An aspartate sits in the middle of the binding site on this target, a DUF1488 family protein from a Hyphomicrobiales bacterium. Glutamates flank it along a helical surface, beside a hydrophobic patch of tyrosine, leucine and isoleucine. The binder is a nanobody of 113 residues. All structures and binding effects here are computed predictions, not measurements.

Target sequence: MPLRRLKDMYLLQDGVRFLMVDDEGSTLICRVSHEALRDQADRLHFVATDDAIFEEYRELIEDIASEAFDAGGPLDHQGRILVTSEAMARATRSA

Starting nanobody: QVQLVESGGGLVQPGRSLRLSCAASGYTIGPFSTAWYRQAPGKQRELVASIRPLGRTDYADSVKGRFTISRDNGKNTVYLQMNSLKPEDTAVYYCNVPARNYWGQGTQVTVSS

Numbering runs sequentially along each chain, with no antibody scheme. The central aspartate is target Asp63. All changes fall in the nanobody's binding loops, CDR1, CDR2 and CDR3, and each step starts from the best design so far, the working design.

## Step 1

G30M+L54R+R56P alters CDR1 and CDR2. Binder Gly30 grazes target Ala95, Leu54 lies against target Leu60, Asp63, Ile64 and Glu67, and Arg56 rests on target Pro2. Predicted engagement improves, and the variant becomes the working design.

Met30 now covers target Tyr57, Leu60 and Thr92. Arg54 trades target Ile64 for Ala91, forms a salt bridge with Glu67 and hydrogen-bonds to Ser94, while Pro56 hardly reaches the target. Methionine plausibly buries hydrophobic surface that glycine leaves open, though this step cannot apportion credit.

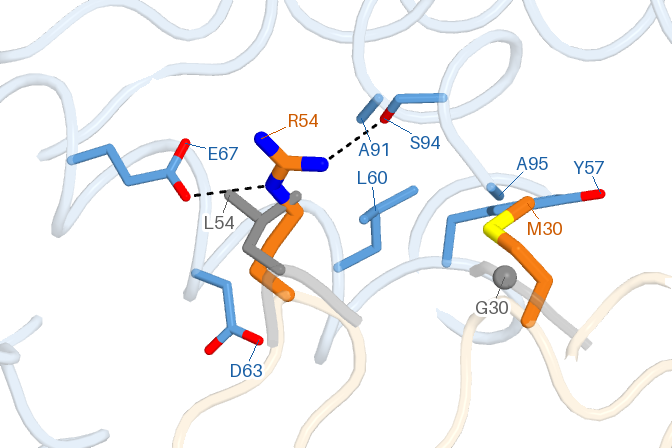
L54R and G30M, with old side chains gray, new ones orange and target residues, including Tyr57, Leu60 and Glu67, blue. Only one of the repeated predictions is pictured each time, with dashes for its possible hydrogen bonds; the text goes by what most predictions agree on, which may be fewer bonds.

## Step 2

F32V+R52K shrinks binder Phe32, which touches target Glu56, and replaces Arg52, which pairs with target Glu62 and Asp63. With these changes, predicted binding weakens sharply, and no reliable pose emerges. Lysine keeps the charge but may not span neighbouring carboxylates as arginine's broad guanidinium group does. Losing the aromatic ring could also matter.

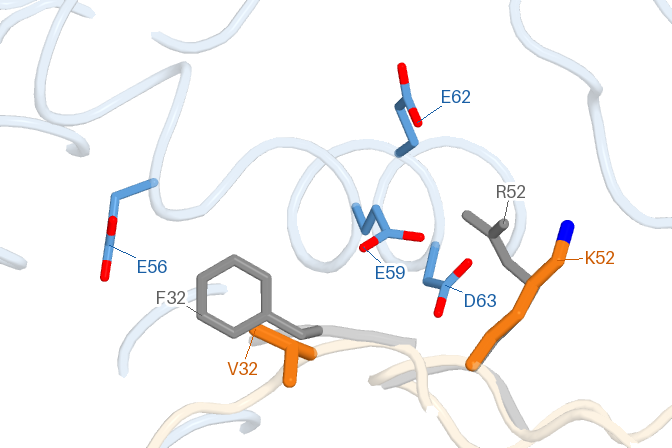
R52K and F32V, laid onto the earlier pose, with target Glu56, Glu62 and Asp63.

## Step 3

S33R+P53S+R100E involves all three loops. Binder Ser33 hydrogen-bonds to target Glu59, Pro53 sits against target Glu59 and Leu60, and Arg100 pairs with target Glu56. The variant shows a large loss of predicted affinity and cannot be placed with confidence. Glu100 would likely repel the acidic surface, and arginine may be too long for the serine's place.

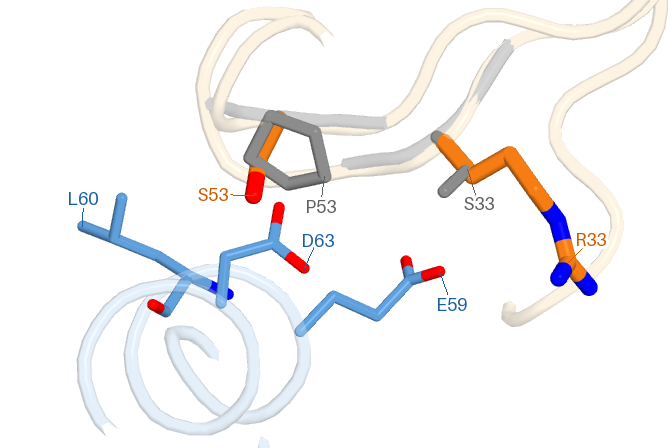
P53S and S33R, overlaid on the earlier pose, with target Glu59, Leu60 and Asp63.

## Step 4

The binder is altered by M30W+P53Y+R54V, at residues that all touch target Leu60. Its predicted grip loosens greatly, leaving no dependable pose. The large aromatic rings may crowd the helix, while valine cannot keep Arg54's salt bridge to target Glu67.

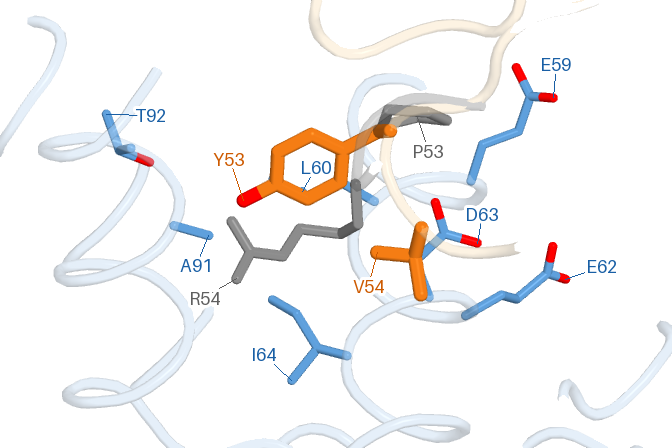
R54V and P53Y, laid onto the earlier pose, with target Glu59, Leu60 and Asp63.

## Step 5

P31L+R52K+R54L replaces binder Pro31, which lies on target Tyr57, and the CDR2 arginines that pair with target Glu62, Asp63 and Glu67. The combination greatly weakens modelled binding, and its placement is uncertain. Leu54 already fits in the starting design, so suspicion falls more on Leu31 and Lys52.

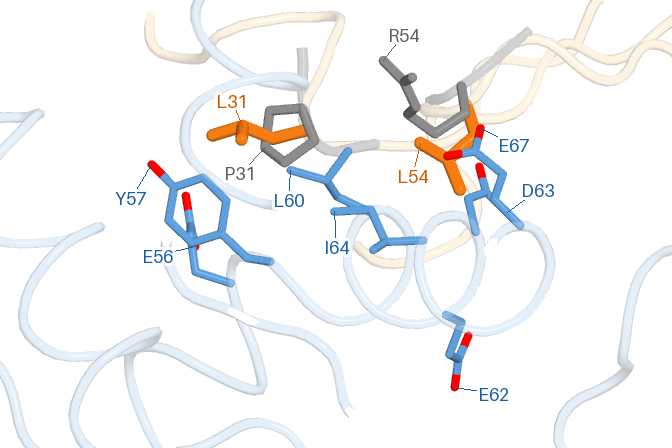
R54L and P31L, overlaid on the earlier pose, with target Tyr57, Leu60 and Glu67.

## Step 6

M30G+P53S+R54S puts small residues where the binder surrounds target Leu60 and reaches Tyr57 and Glu67. Against the target, this variant is predicted to perform far worse than the working design. No convincing complex forms, probably because glycine and serine bury little surface and make the loops more flexible.

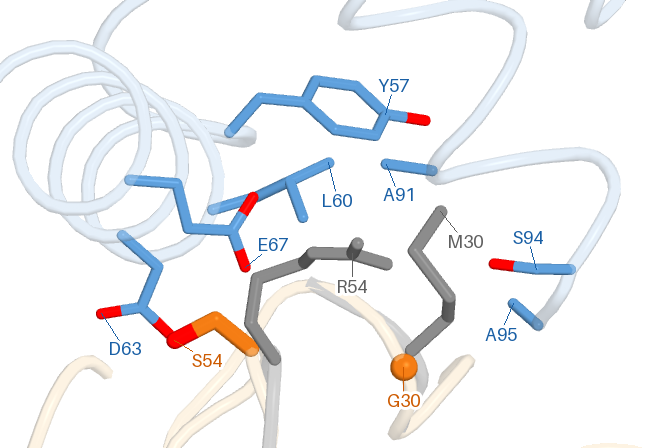
R54S and M30G, laid onto the earlier pose, with target Tyr57, Leu60 and Glu67.

## Step 7

P31L+P56K+R100K changes binder Pro31 on target Tyr57, Pro56 at the edge of target Asp63, and Arg100 opposite target Glu56. Predicted engagement is much reduced, with no trustworthy pose. Extra positive charge is apparently not enough on this acidic surface, where proline's rigidity or arginine's reach may count for more.

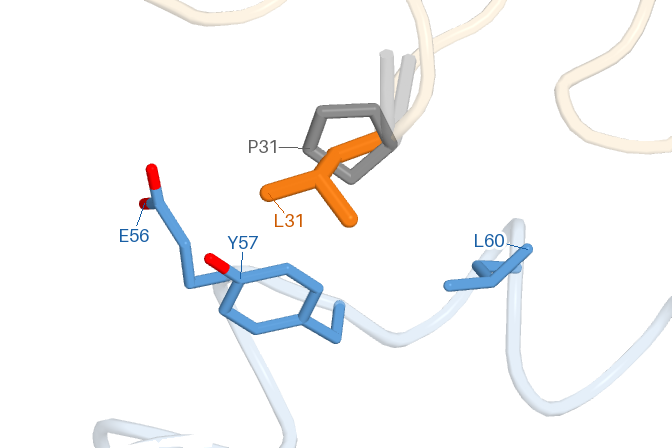
P31L, overlaid on the earlier pose, with target Glu56, Tyr57 and Leu60.

## Step 8

M30G+R54S removes the binder methionine lying across target Tyr57, Leu60 and Thr92, and the arginine paired with target Glu67. With this pair, computed binding falls steeply and the pose is unresolved. This is step 6 with Pro53 retained, so trimming positions 30 and 54 is enough for a large loss, probably by uncovering the hydrophobic patch.

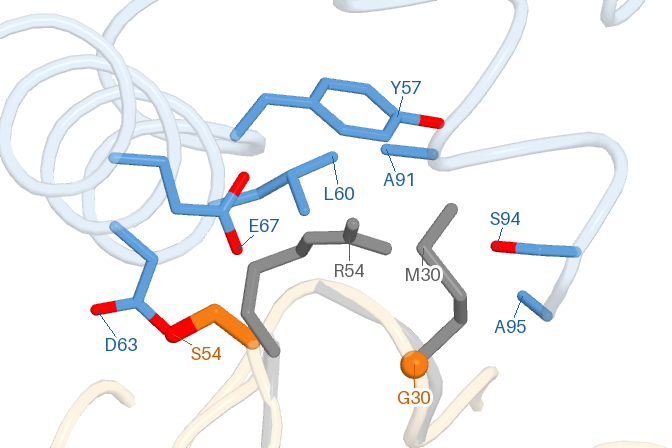
R54S and M30G, set on the earlier pose, with target Leu60, Asp63 and Ala91.

## Step 9

P31V+P53S+R54S replaces the binder prolines touching target Tyr57, Glu59 and Leu60, along with the arginine beside target Asp63 and Glu67. The result is a large predicted affinity loss, without a reliable pose. Met30 remains but does not compensate, perhaps because the prolines shape the loops around it.

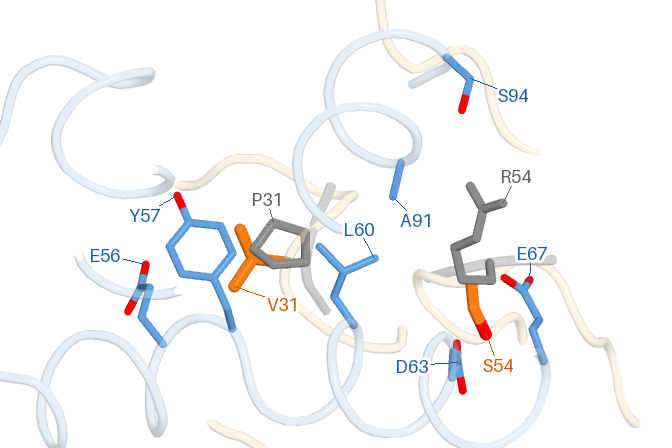
R54S and P31V, laid onto the earlier pose, with target Tyr57, Asp63 and Glu67.

## Step 10

The binder is altered by R54L+P56R, restoring its original CDR2. The outgoing Arg54 bonds to target Glu67 and Ser94, while Pro56 only skims target Asp63. The predicted grip tightens, and this becomes the working design.

Leu54 regains target Ile64 and keeps the backbone hydrogen bond to Asp63, and Arg56 returns to target Pro2. Elsewhere, Met30 slips off target Tyr57 and Phe32 eases away from target Glu56. The restored packing may outweigh an exposed salt bridge, though either change could be responsible.

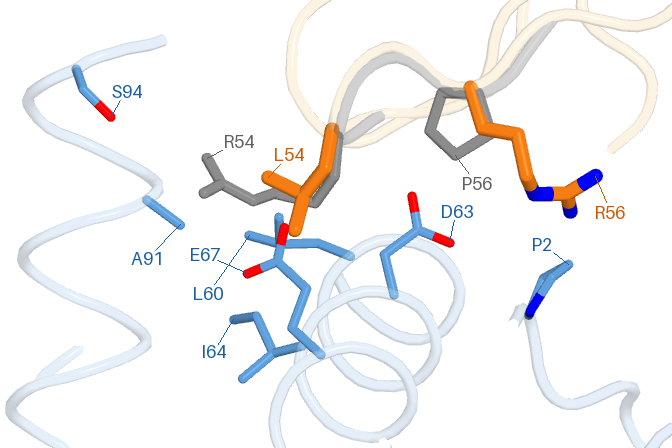
R54L and P56R with target Pro2, Leu60, Ile64 and Glu67.

## Step 11

R52S+R56F+R100T exchanges three binder arginines. Arg52 now pairs with target Glu59, Glu62 and Asp63, Arg56 touches target Pro2, and Arg100 pairs with target Glu56. The changes severely weaken predicted binding and leave no credible pose. The likeliest cause is that neutral side chains cannot replace those salt bridges.

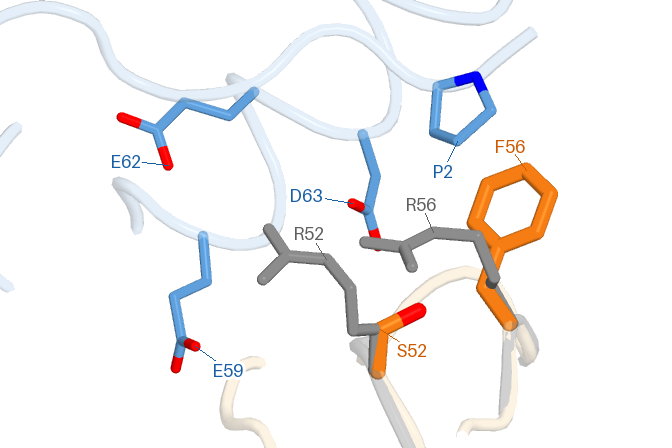
R52S and R56F, overlaid on the earlier pose, with target Pro2, Glu59, Glu62 and Asp63.

## Step 12

F32Y+L54I+R100N changes binder Phe32, which brushes target Glu56 and Glu59, Leu54 on the hydrophobic patch, and Arg100, the partner of target Glu56. The variant is predicted to perform far worse than the working design.

Tyr32 gains a hydrogen bond to target Glu56, but Asn100 makes no lasting contact. Ile54 keeps target Asp63 and Glu67 while losing Leu60 and Ile64, and Arg52 loses its bridge to target Glu62. Isoleucine branches nearer the backbone than leucine and may fit less well, and the new hydrogen bond probably cannot repay the lost charge pairs.

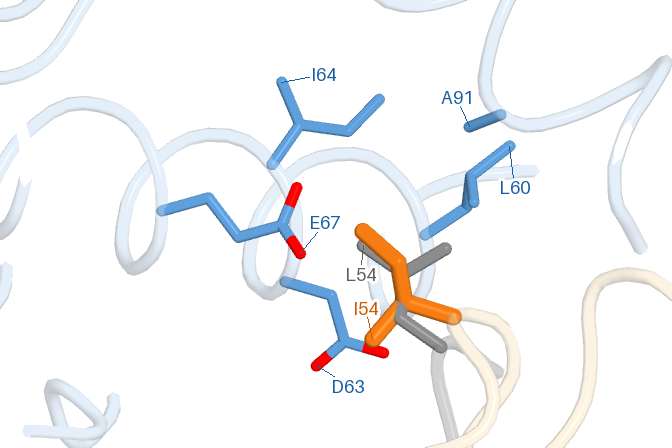
L54I with target Leu60, Asp63, Ile64 and Glu67.

## Step 13

F32H+R52L replaces the binder's lightly engaged Phe32 and the arginine bridging target Glu59, Glu62 and Asp63. Modelled engagement is greatly reduced.

His32 stays as marginal as phenylalanine, and Leu52 scarcely meets target Asp63. Binder Pro53 gains contact with target Asp63, and Leu54 with target Ala91. Since little shifts at position 32, the missing salt bridges are the likelier explanation.

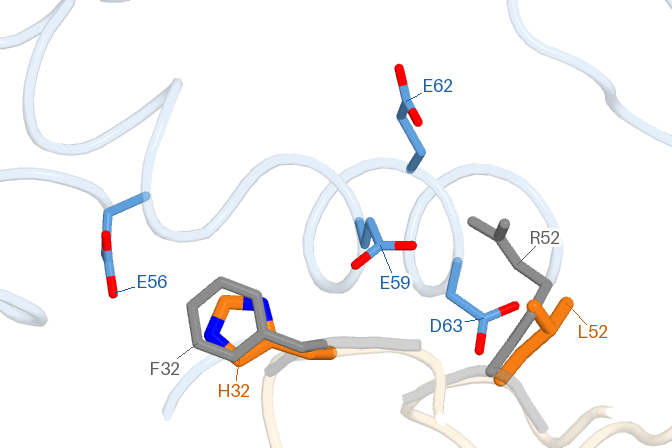
R52L and F32H with target Glu56, Glu59, Glu62 and Asp63.

## Step 14

P31E+R100I swaps the binder proline on target Tyr57 and the CDR3 arginine facing target Glu56. With these changes, predicted binding drops sharply, and the docking is uncertain. Both make the binder more negative, which probably suits this acidic site poorly.

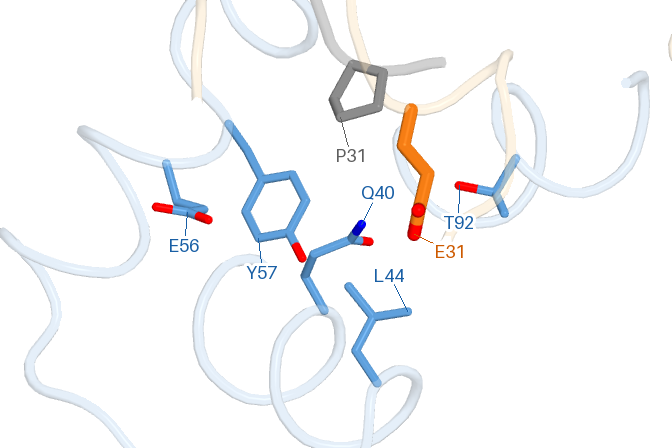
P31E with target Gln40, Leu44, Glu56 and Tyr57.

## Step 15

P31W+P53H+L54H puts aromatic rings where the binder's prolines and leucine meet target Tyr57, Leu60 and Ile64. Computed affinity suffers a large loss, and no dependable arrangement appears. Tryptophan may be too bulky here, and histidine too polar for the patch.

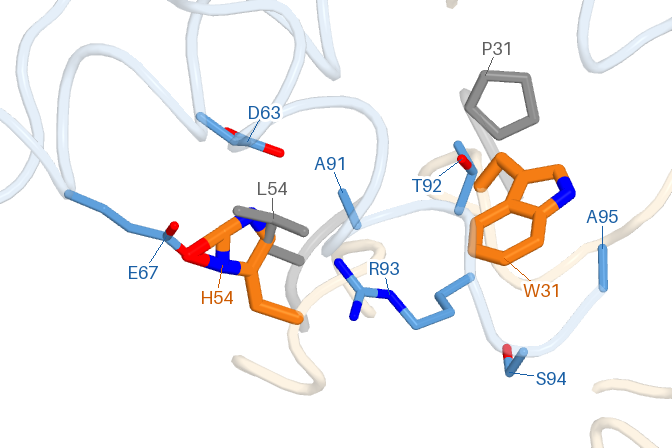
P31W and L54H with target Asp63, Glu67, Ala91 and Thr92.

## Step 16

The binder is altered by P31M+R52N+R100H, at its contact with target Tyr57 and its salt bridges to target Glu56, Glu59, Glu62 and Asp63. Its expected grip is much looser, with no clear pose. Asparagine is neutral and histidine mostly so, making lost charge pairing a plausible cause, alongside the lost proline.

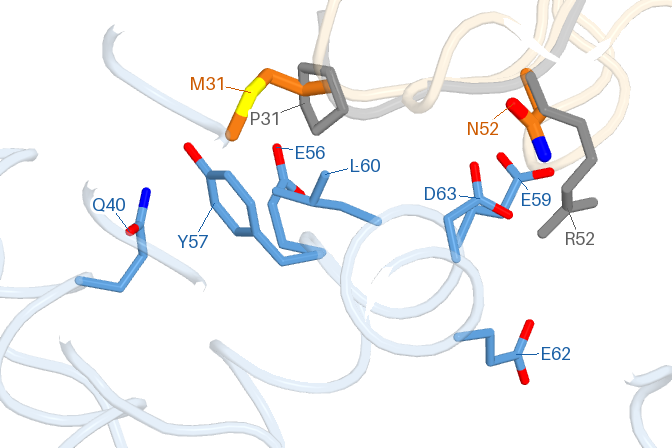
P31M and R52N, laid onto the earlier pose, with target Tyr57, Glu59, Glu62 and Asp63.

## Step 17

F32V+S33L+R56K changes the binder's peripheral Phe32, the serine hydrogen-bonded to target Glu59, and the arginine on target Pro2. Together they greatly weaken predicted binding, and the complex is poorly defined. Leucine lacks serine's hydroxyl and may crowd target Glu59, though the other changes could contribute.

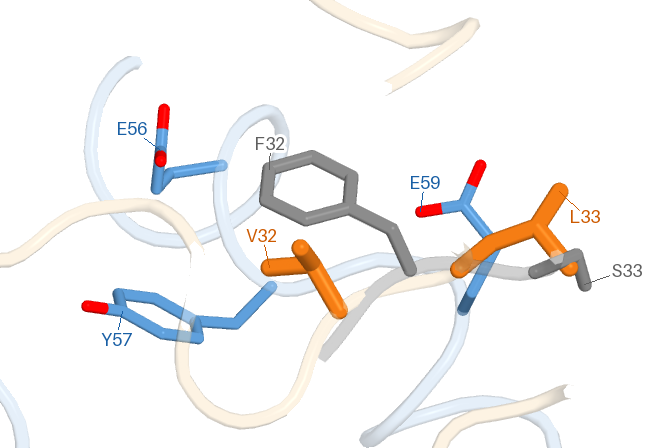
F32V and S33L with target Glu56, Tyr57 and Glu59.

## What the predictions favor

The best design overall is the one from step 10: QVQLVESGGGLVQPGRSLRLSCAASGYTIMPFSTAWYRQAPGKQRELVASIRPLGRTDYADSVKGRFTISRDNGKNTVYLQMNSLKPEDTAVYYCNVPARNYWGQGTQVTVSS

It differs from the start only by G30M, yet is predicted to bind far better, which isolates that change as the source of the gain. Met30 lies against target Leu60, Thr92 and Ala95, in an interface modelled with moderate confidence.

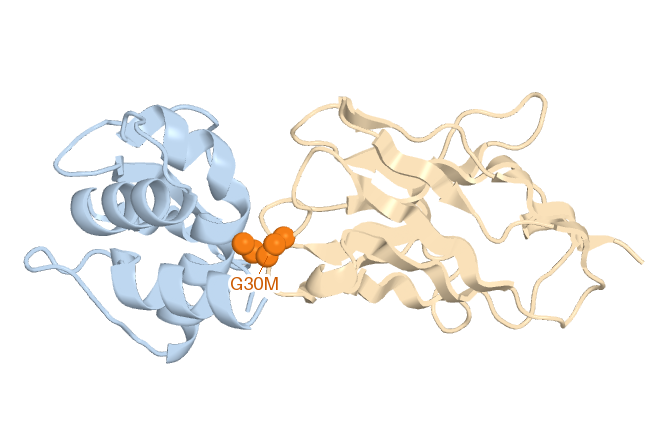
The whole final complex, with the target pale blue, the binder pale orange and the G30M side chain as orange spheres.

The predictions favor a binder that covers the hydrophobic patch and pairs with the acids beside it. For the patch, that means methionine at binder position 30, leucine at 54, and compact prolines at 31 and 53, together covering target Tyr57, Leu60 and Ile64. For the acids, it means Arg52 facing target Glu59, Glu62 and Asp63, Arg100 facing target Glu56, and a small hydrogen-bonding serine at 33. At the rim, binder Arg56 rests on target Pro2 and framework Asn73 on target Ala95.

The predictions disfavor combinations that replace Arg52 or Arg100, even with lysine, bring in glutamate, trim positions 30 and 54, or put bulky residues at 31, 33 or 53. Because those changes come in groups, each single preference is less certain than the one for methionine over glycine at position 30.